# Substitutions in a minibinder against a Bathyarchaeota Fe-S oxidoreductase

The target is an Fe-S oxidoreductase, or possibly one domain of it, from unclassified Candidatus Bathyarchaeota.

Target sequence: MGKAKLKARGEREFVIPYARGKLSTRSGEYEFYYPKGVRWGCKKCGACCRDASHRPRTVLLLPTDVKRLEEAGKKEFKVEVEGKEPFVAEMRKVGGACIYLTREGCHVYQDRAMLCRMYPFWVEREGRSLEVRVDTRCSGLGHGGELKEEFYRDLLIHALELRGED

Starting binder: KDYKTEIDEDRNEGVVYLDDDRYYVINRNDYYTFVQLYKNGKPVFGRGGILIIYNPVKDIKEAVKKVIDYI

Predicted complex (target, then binder):
């Protein structure tokens, strides 16, 4: 399967193309790929807050995530972890779901952890090549506004910081 | 065009086996069908790693059919 291609005018389906870019960082230049023209908006379905039937969902917390939640008055939301730098904790779960999952979605949406802010996207790295990946289980894909290159550049910078690379 | 397939309706996932080493993993939601190439059990990185089809289908069986017809 090669590049995604736009269909001719009048056809019933549209293949979303990849876009390629270059990202300059303190540690050098990366080339990156992302699906151009993808729309996304949270539908508050809560799926990203639950374990899948065979795949646990773990939300790792940065020191800044912990601080943000504590400043919002939250307590007893984390379990400390070791050997996961830059992460210092993970979000507590009850019955396979984040403690802040409600019937209306995430109760702490405005203060959510960096990993939750990046969801449904993440970045796969191979050498100096970065590919934006997407959790296709997120019902918000296709809903909402089109994500522009600036969004993906920010995502990539955060992903590199999470891996301890500059 | 006789591809071996697997369907998991609960997970909205399908697999289309191309040969001994390669297969597509297909997912969908209300808006998109996603196609990820795997080789030797690993996703293929780069521009060949994902294809997004913007034409909603009603279920994963239809999504798999569309992918097979496309290739």
């Amino acid at each position: 399967m090669g590049k995604a291609k736009l269909k001719a005018r009048g056809e019933r389906e549209f293949v979303i193309p990849y876009a390629r870019g270059k990202l300059s960082t303190r540690s050098g230049e990366y080339e990156f790929y992302y699906p151009k023209g993808v729309r996304w908006g949270c539908k508050k379905c809560g799926a990203c807050c639950r374990d899948a039937s065979h795949r646990p969902r773990t939300v790792l917390l940065l020191p800044t995530d912990v601080k943000r939640l504590e400043e919002a008055g939250k307590k007893e939301f984390k379990v400390e972890v070791e050997g996961k730098e830059p992460f210092v904790a993970e979000m507590r779960k009850v019955g396979g779901a984040c403690i802040y999952l409600t019937r209306e979605g995430c109760h702490v949406y405005q203060d959510r952890a960096m990993l939750c802010r990046m969801y449904p996207f993440w970045v796969e790295r191979e050498g100096r090549s970065l590919e934006v990946r997407v959790d296709t289980r997120c019902s918000g894909l296709g809903h909402g506004g089109e994500l522009k290159e600036e969004f993906y550049r920010d995502l990539l910078i955060h992903a590199l910081e999470l891996r301890g690379e500059d | 065009k006789d591809y071996k397939t697997e369907i998991d309706e609960d997970r909205n996932e399908g697999v289309v086996y191309l040969d001994d080493d390669r297969y597509y993993v297909i997912n969908r939601n209300d808006y998109y069908t996603f196609v990820q190439l795997y080789k030797n059990g690993k996703p293929v990185f780069g521009r060949g790693g994902i294809l997004i089809i913007y034409n909603p289908v009603k279920d994963i069986k239809e999504a798999v059919k569309k992918v097979i017809d496309y290739i």

All structures and effects on binding described here were computed, not measured.

## 1. Asp30→Met/Tyr32→Leu

In the starting binder, our first template, Asp30 grazed target Lys43, while Tyr32 packed against target Ile16, Leu141 and Gly142 and hydrogen-bonded to the Arg39 backbone. The pair was predicted to impair binding and was dropped. The mutant could not be placed reliably. Leucine lacks tyrosine's reach and hydroxyl, a plausible cause, though Met30 may have contributed.

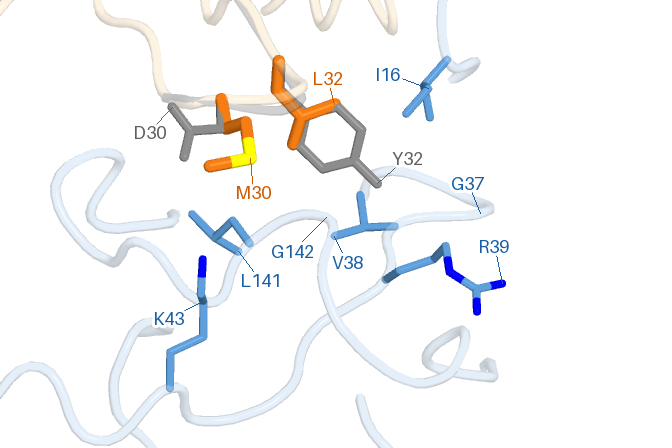
Tyr32→Leu/Asp30→Met laid onto the template's pose near target Ile16, Arg39, Lys43 and Leu141, with old side chains gray, new ones orange and target residues blue. Only one of the repeated predictions is pictured each time, with dashes for its possible hydrogen bonds; the text counts only contacts that most of the models share.

## 2. Tyr31→Leu/Gly49→Ala

Binder Tyr31 lay against target Gly142 and His143; Gly49, in a loop, had no lasting contact. The result was a predicted loss, and the template stayed. No dependable complex emerged. Either the ring was missed or the loop needed glycine's flexibility.

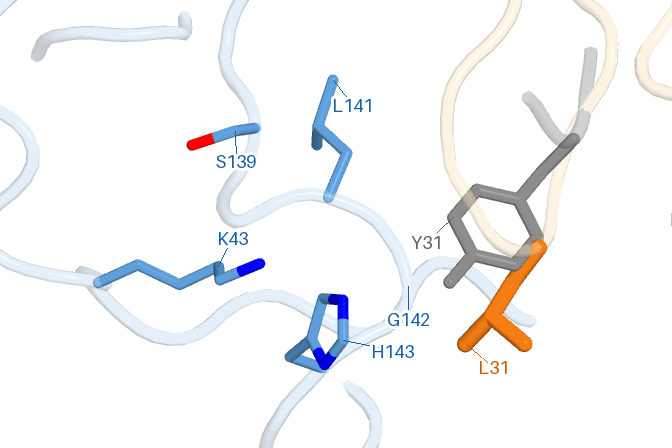
Tyr31→Leu, with target Leu141, Gly142 and His143.

## 3. Arg28→Asp/Pro43→Val

Binder Arg28 brushed target Thr136, and Pro43 rested on target Arg133. This mutant was predicted to be deleterious and was set aside. Its binding mode was uncertain, and the modest original contacts did not reveal whether the charge reversal or the loss of proline's rigidity mattered.

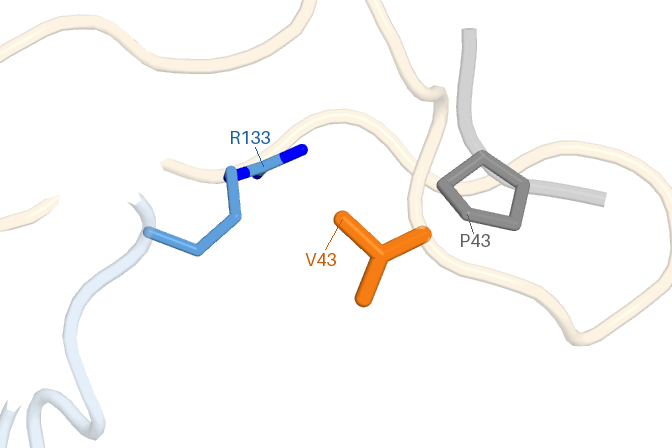
Pro43→Val beside target Arg133.

## 4. Leu51→Tyr/Ile52→Leu

On the binder's fifth strand, Leu51 touched target Val15, while Ile52 paired its backbone with target Ile16 and packed on Ile16 and Pro35. Together the substitutions were predicted to impair binding, so neither was kept. The model settled on no convincing pose. Leucine favors a strand less than isoleucine does, but the bulkier Tyr51 could equally have been responsible.

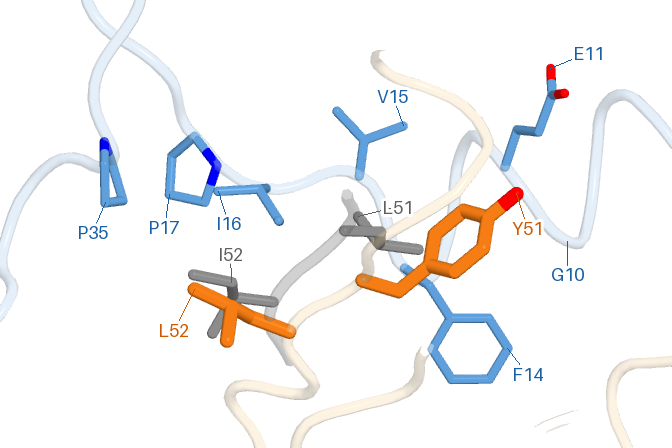
Leu51→Tyr/Ile52→Leu, with target Val15, Ile16 and Pro35.

## 5. Tyr54→Lys

Further along that strand, Tyr54 made a backbone hydrogen bond with target Phe14 and packed on Phe14 and Ile16. Lysine was predicted to improve binding, and this mutant became the template. Lys54 preserved all those contacts, so they did not explain the gain. Its long aliphatic stem apparently sufficed for packing, and its charge may have suited the nearby target Glu13, although no salt bridge appeared.

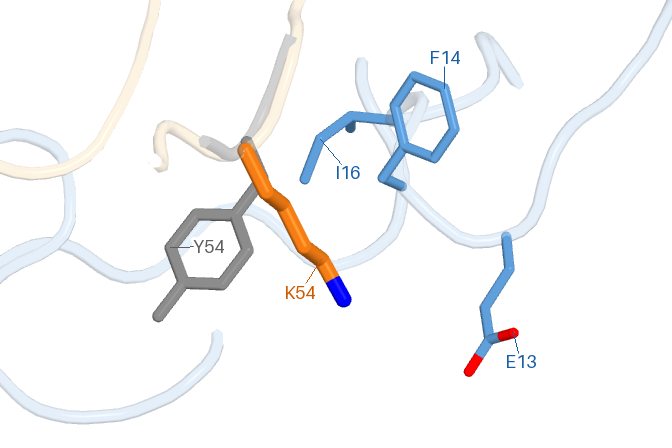
Tyr54→Lys, with target Glu13, Phe14 and Ile16.

## 6. Asn29→Val

Binder Asn29 hydrogen-bonded from a loop to the backbone of target Leu141. A large predicted loss followed, and asparagine was retained. The mutant had no trustworthy pose. Valine's side chain cannot hydrogen-bond, which suggests that this small polar link helped anchor the loop.

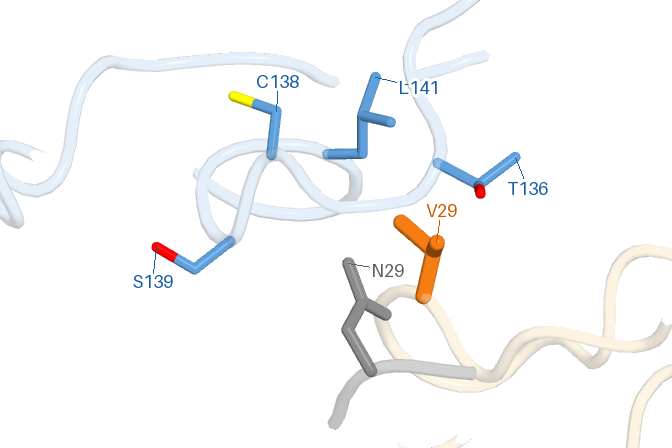
Asn29→Val laid onto the template's pose, near target Thr136, Cys138 and Leu141.

## 7. Gly48→Phe/Ile53→Phe

Binder Gly48 had no persistent partner, and Ile53 packed on target Phe14. The combination was predicted to be beneficial, and both substitutions entered the template. Phe53 covered target Val15 as well as Phe14, whereas Phe48 found no stable contact. Elsewhere, binder Arg47 settled against target Tyr18, and binder Arg11 lost a hydrogen bond to target Ser53. Broader hydrophobic packing at 53 was a plausible reason, but an indirect effect of Phe48 on its loop could not be excluded.

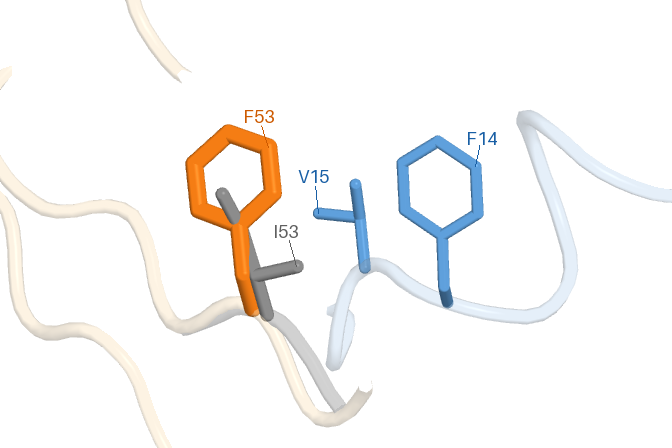
Ile53→Phe, with target Phe14 and Val15.

## 8. Leu51→Tyr

This substitution was now made alone, in a template where Leu51 only skimmed target Val15. It was predicted to impair binding and was discarded. Tyr51 made no sustained contact and the binder shifted, with its Phe45 picking up target Arg125. The larger ring seemed to disturb the fit for little return, so it may also have contributed in mutant 4.

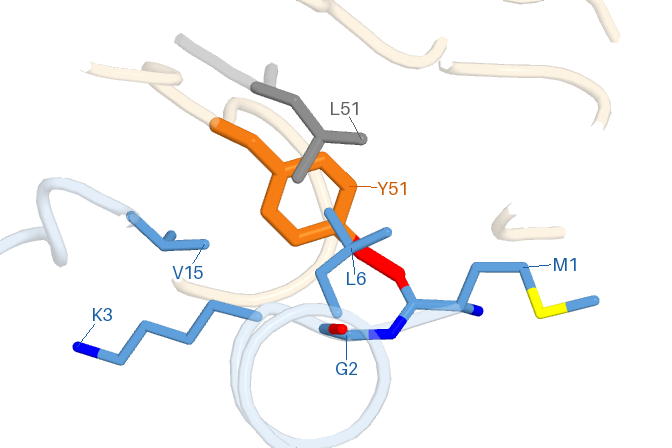
Leu51→Tyr, with target Lys3, Leu6 and Val15.

## 9. Asn29→Phe/Lys54→Val

Binder Asn29 still bonded to the target's Leu141 backbone. Lys54 hydrogen-bonded to the backbones of target Glu13 and Phe14 and packed on Phe14 and Ile16. The mutant was predicted to be strongly deleterious, leaving the template unchanged. No reliable pose was found. Since a nonpolar residue at 29 had already been costly alone, Phe29 might account for the result, and Val54 could not be judged separately.

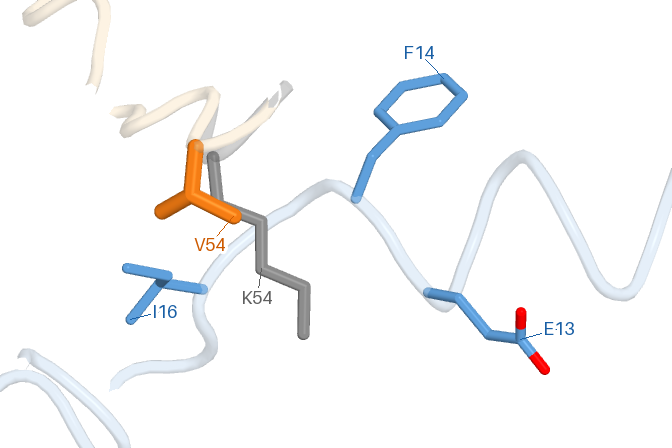
Lys54→Val laid onto the template's pose, beside target Glu13, Phe14 and Ile16.

## 10. Gln36→Pro

Gln36, in the binder's fourth strand, hydrogen-bonded to target Arg133. Proline was predicted to impair binding severely and was rejected. The complex became ill-defined. Besides removing the side-chain amide, proline lacks a backbone NH and fits poorly within strands, so the binder's own sheet may have suffered.

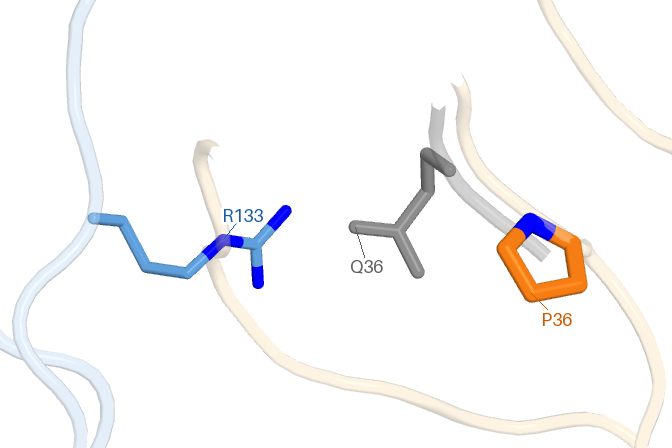
Gln36→Pro laid onto the template's pose, next to target Arg133.

## 11. Tyr31→Arg/Phe34→Tyr

Binder Tyr31 covered target Gly142 and His143, and Phe34 packed among target Val134, Thr136 and Leu141. Here the predicted loss was large, and both original residues stayed. The mutant could not be positioned with confidence. An added hydroxyl may have crowded position 34, but this was also another loss involving removal of the Tyr31 ring.

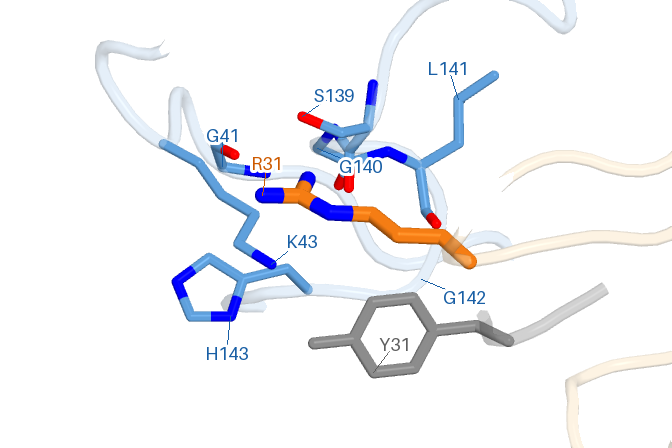
Tyr31→Arg laid onto the template's pose, near target Lys43, Gly142 and His143.

## 12. Ile50→Tyr/Phe53→Val

Binder Ile50 leaned on target Tyr18, while Phe53 spanned target Phe14 and Val15. The pair was predicted to be highly deleterious and was not carried forward. No credible arrangement emerged. Tyrosine may have been too large at 50, or valine too small to maintain the packing at 53.

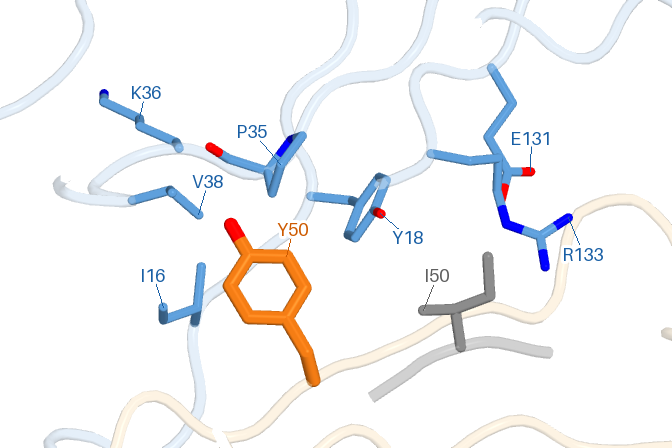
Ile50→Tyr laid onto the template's pose, among target Tyr18, Pro35, Glu131 and Arg133.

## 13. Phe34→Ser/Ile50→Ser

Both original binder residues made nonpolar contacts, Phe34 with target Val134, Thr136 and Leu141, and Ile50 with target Tyr18. The two serines brought a predicted gain and were adopted into the template.

Ser34 packed on and hydrogen-bonded to Thr136, while Ser50 hydrogen-bonded to Tyr18 and touched target Arg133. Binder Asn27 and Arg28 gained backbone hydrogen bonds to Thr136, and Asn27's packing moved from Thr136 to target Arg137. Binder Tyr31 lost its contact with target His143, as did Arg47 with Tyr18. Smaller side chains perhaps let the binder seat more closely and pair with the target's hydroxyls. That would fit the losses in mutants with tyrosine at either position, though neither serine was tested alone.

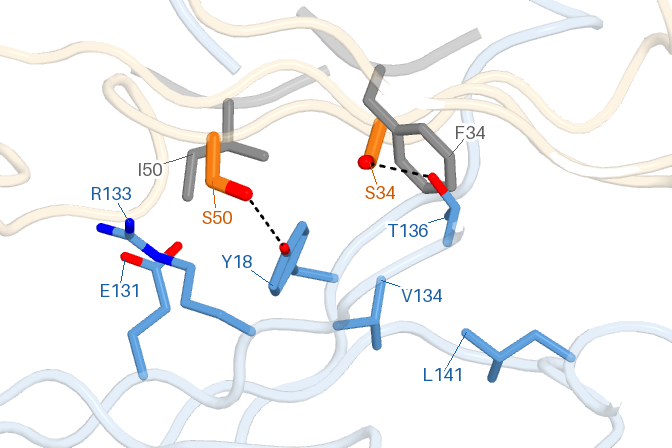
Phe34→Ser/Ile50→Ser, with target Tyr18, Arg133, Val134, Thr136 and Leu141.

## 14. Tyr32→Val

Binder Tyr32 now packed against target Ile16, Val38, Leu141 and Gly142 and still bonded to the Arg39 backbone. Valine was predicted to impair binding greatly, so tyrosine remained. The mutant lacked a well-defined pose. As with leucine in mutant 1, a shorter aliphatic side chain probably could neither fill this site nor replace the hydroxyl's bond.

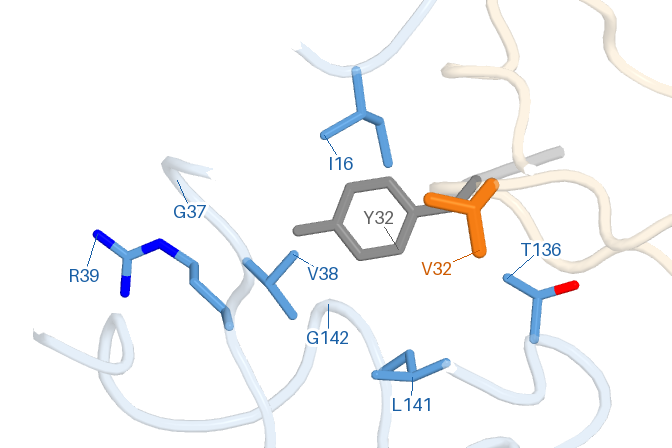
Tyr32→Val, with target Ile16, Val38, Arg39, Leu141 and Gly142.

## 15. Ile52→Glu

Binder Ile52 combined its backbone pairing to target Ile16 with packing on Ile16, Pro35 and Val134. The substitution gave a large predicted loss and was dropped. No dependable binding mode survived, most likely because a carboxylate is costly to bury among these nonpolar side chains.

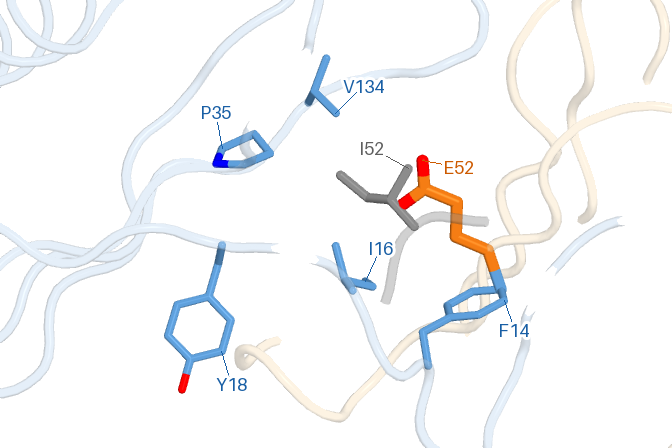
Ile52→Glu, with target Ile16, Pro35 and Val134.

## 16. Phe45→Pro/Phe48→Met

Binder Phe45 lay across target Glu124, Arg125, Glu126, Ser129 and Glu131, while Phe48 had no regular partner. This mutant was predicted to be markedly deleterious, and the template stood.

Pro45 merely grazed Glu124 and Arg133, and Met48 remained unengaged. Binder Arg28 and Asn29 lost backbone hydrogen bonds to target Thr136, and Pro43 left Glu124, although Arg47 regained target Tyr18. Losing the broad Phe45 contact was the likelier cause, since even charged residues offer aliphatic stems for a ring to lie on, but the substitutions were not separated.

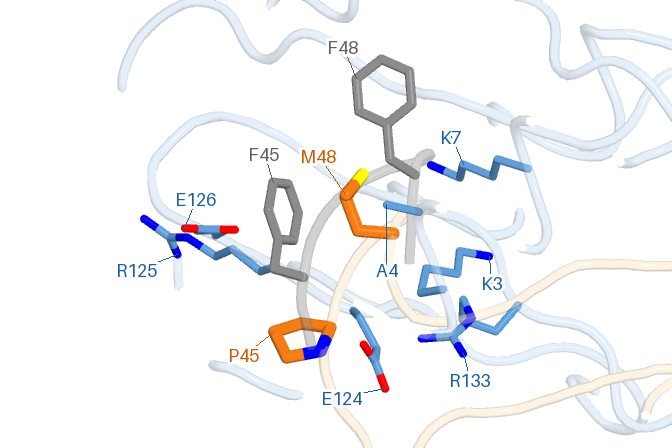
Phe45→Pro/Phe48→Met, with target Glu124, Arg125, Glu126 and Arg133.

## 17. Arg11→Tyr

Binder Arg11 made only glancing contact with target Ser53 and Arg137. Tyrosine was predicted to improve binding and was kept.

Tyr11 packed on target Ala52, Arg55 and Arg137 and hydrogen-bonded to Arg137. Binder Asp8 gained a hydrogen bond to target His54 and a salt bridge with Arg55, and binder Asn12 met Arg137, while Lys54 lost its packing on target Phe14. Replacing a positive charge with a neutral ring probably relieved repulsion and gave the target's arginines a surface to rest against.

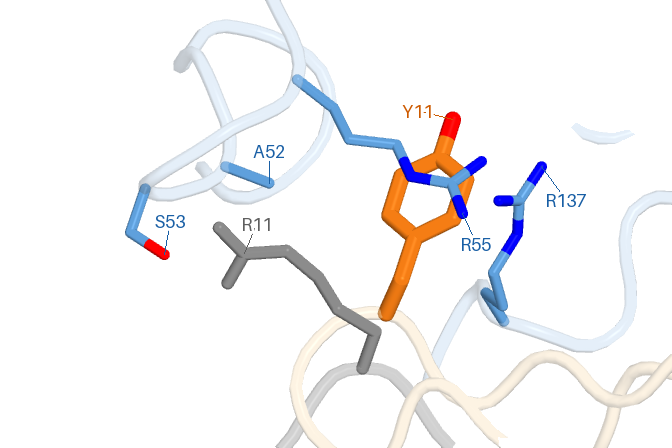
Arg11→Tyr, with target Ala52, Ser53, Arg55 and Arg137.

## What the target asks of a binder

The best design was mutant 17, carrying Arg11→Tyr/Phe34→Ser/Gly48→Phe/Ile50→Ser/Ile53→Phe/Tyr54→Lys. It showed a large predicted gain over the start and a confidently modelled interface.

Final binder: KDYKTEIDEDYNEGVVYLDDDRYYVINRNDYYTSVQLYKNGKPVFGRFGSLIFKNPVKDIKEAVKKVIDYI

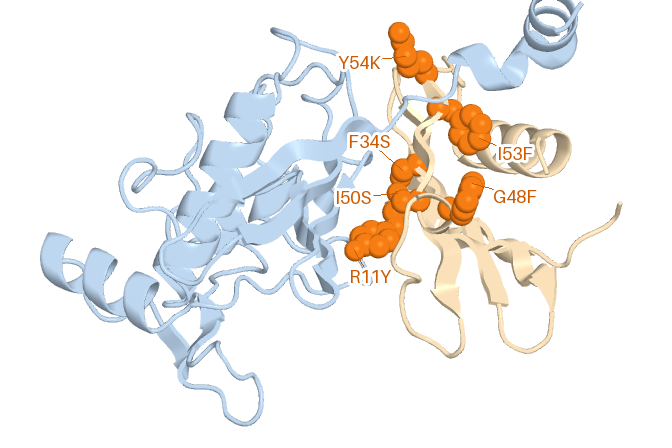
The final complex, with the target pale blue, the binder pale orange and side chains that differ from the start as orange spheres.

The predictions favored a binder strand paired with the backbones of target Phe14 and Ile16, with hydrophobic Ile52 against Ile16, Pro35 and Val134, and lysine over tyrosine at 54. They also favored binder Tyr32 reaching between target Ile16 and Leu141 to the Arg39 backbone, Asn29 bonding to the Leu141 backbone, and Gln36 facing Arg133. Beside target Arg55 and Arg137, the preference was for tyrosine at binder position 11, supported by acidic Asp8.

On the weaker evidence of paired substitutions, the predictions favored serines at binder positions 34 and 50, facing target Thr136 and Tyr18, and aromatic rings at 31, 45 and 53. Phe48 was carried along without a clear role.

They argued against nonpolar residues at binder position 29, shorter aliphatic ones at 32, proline at 36, tyrosine at 51, an acid at 52, and a positive charge at 11 facing the target's arginines.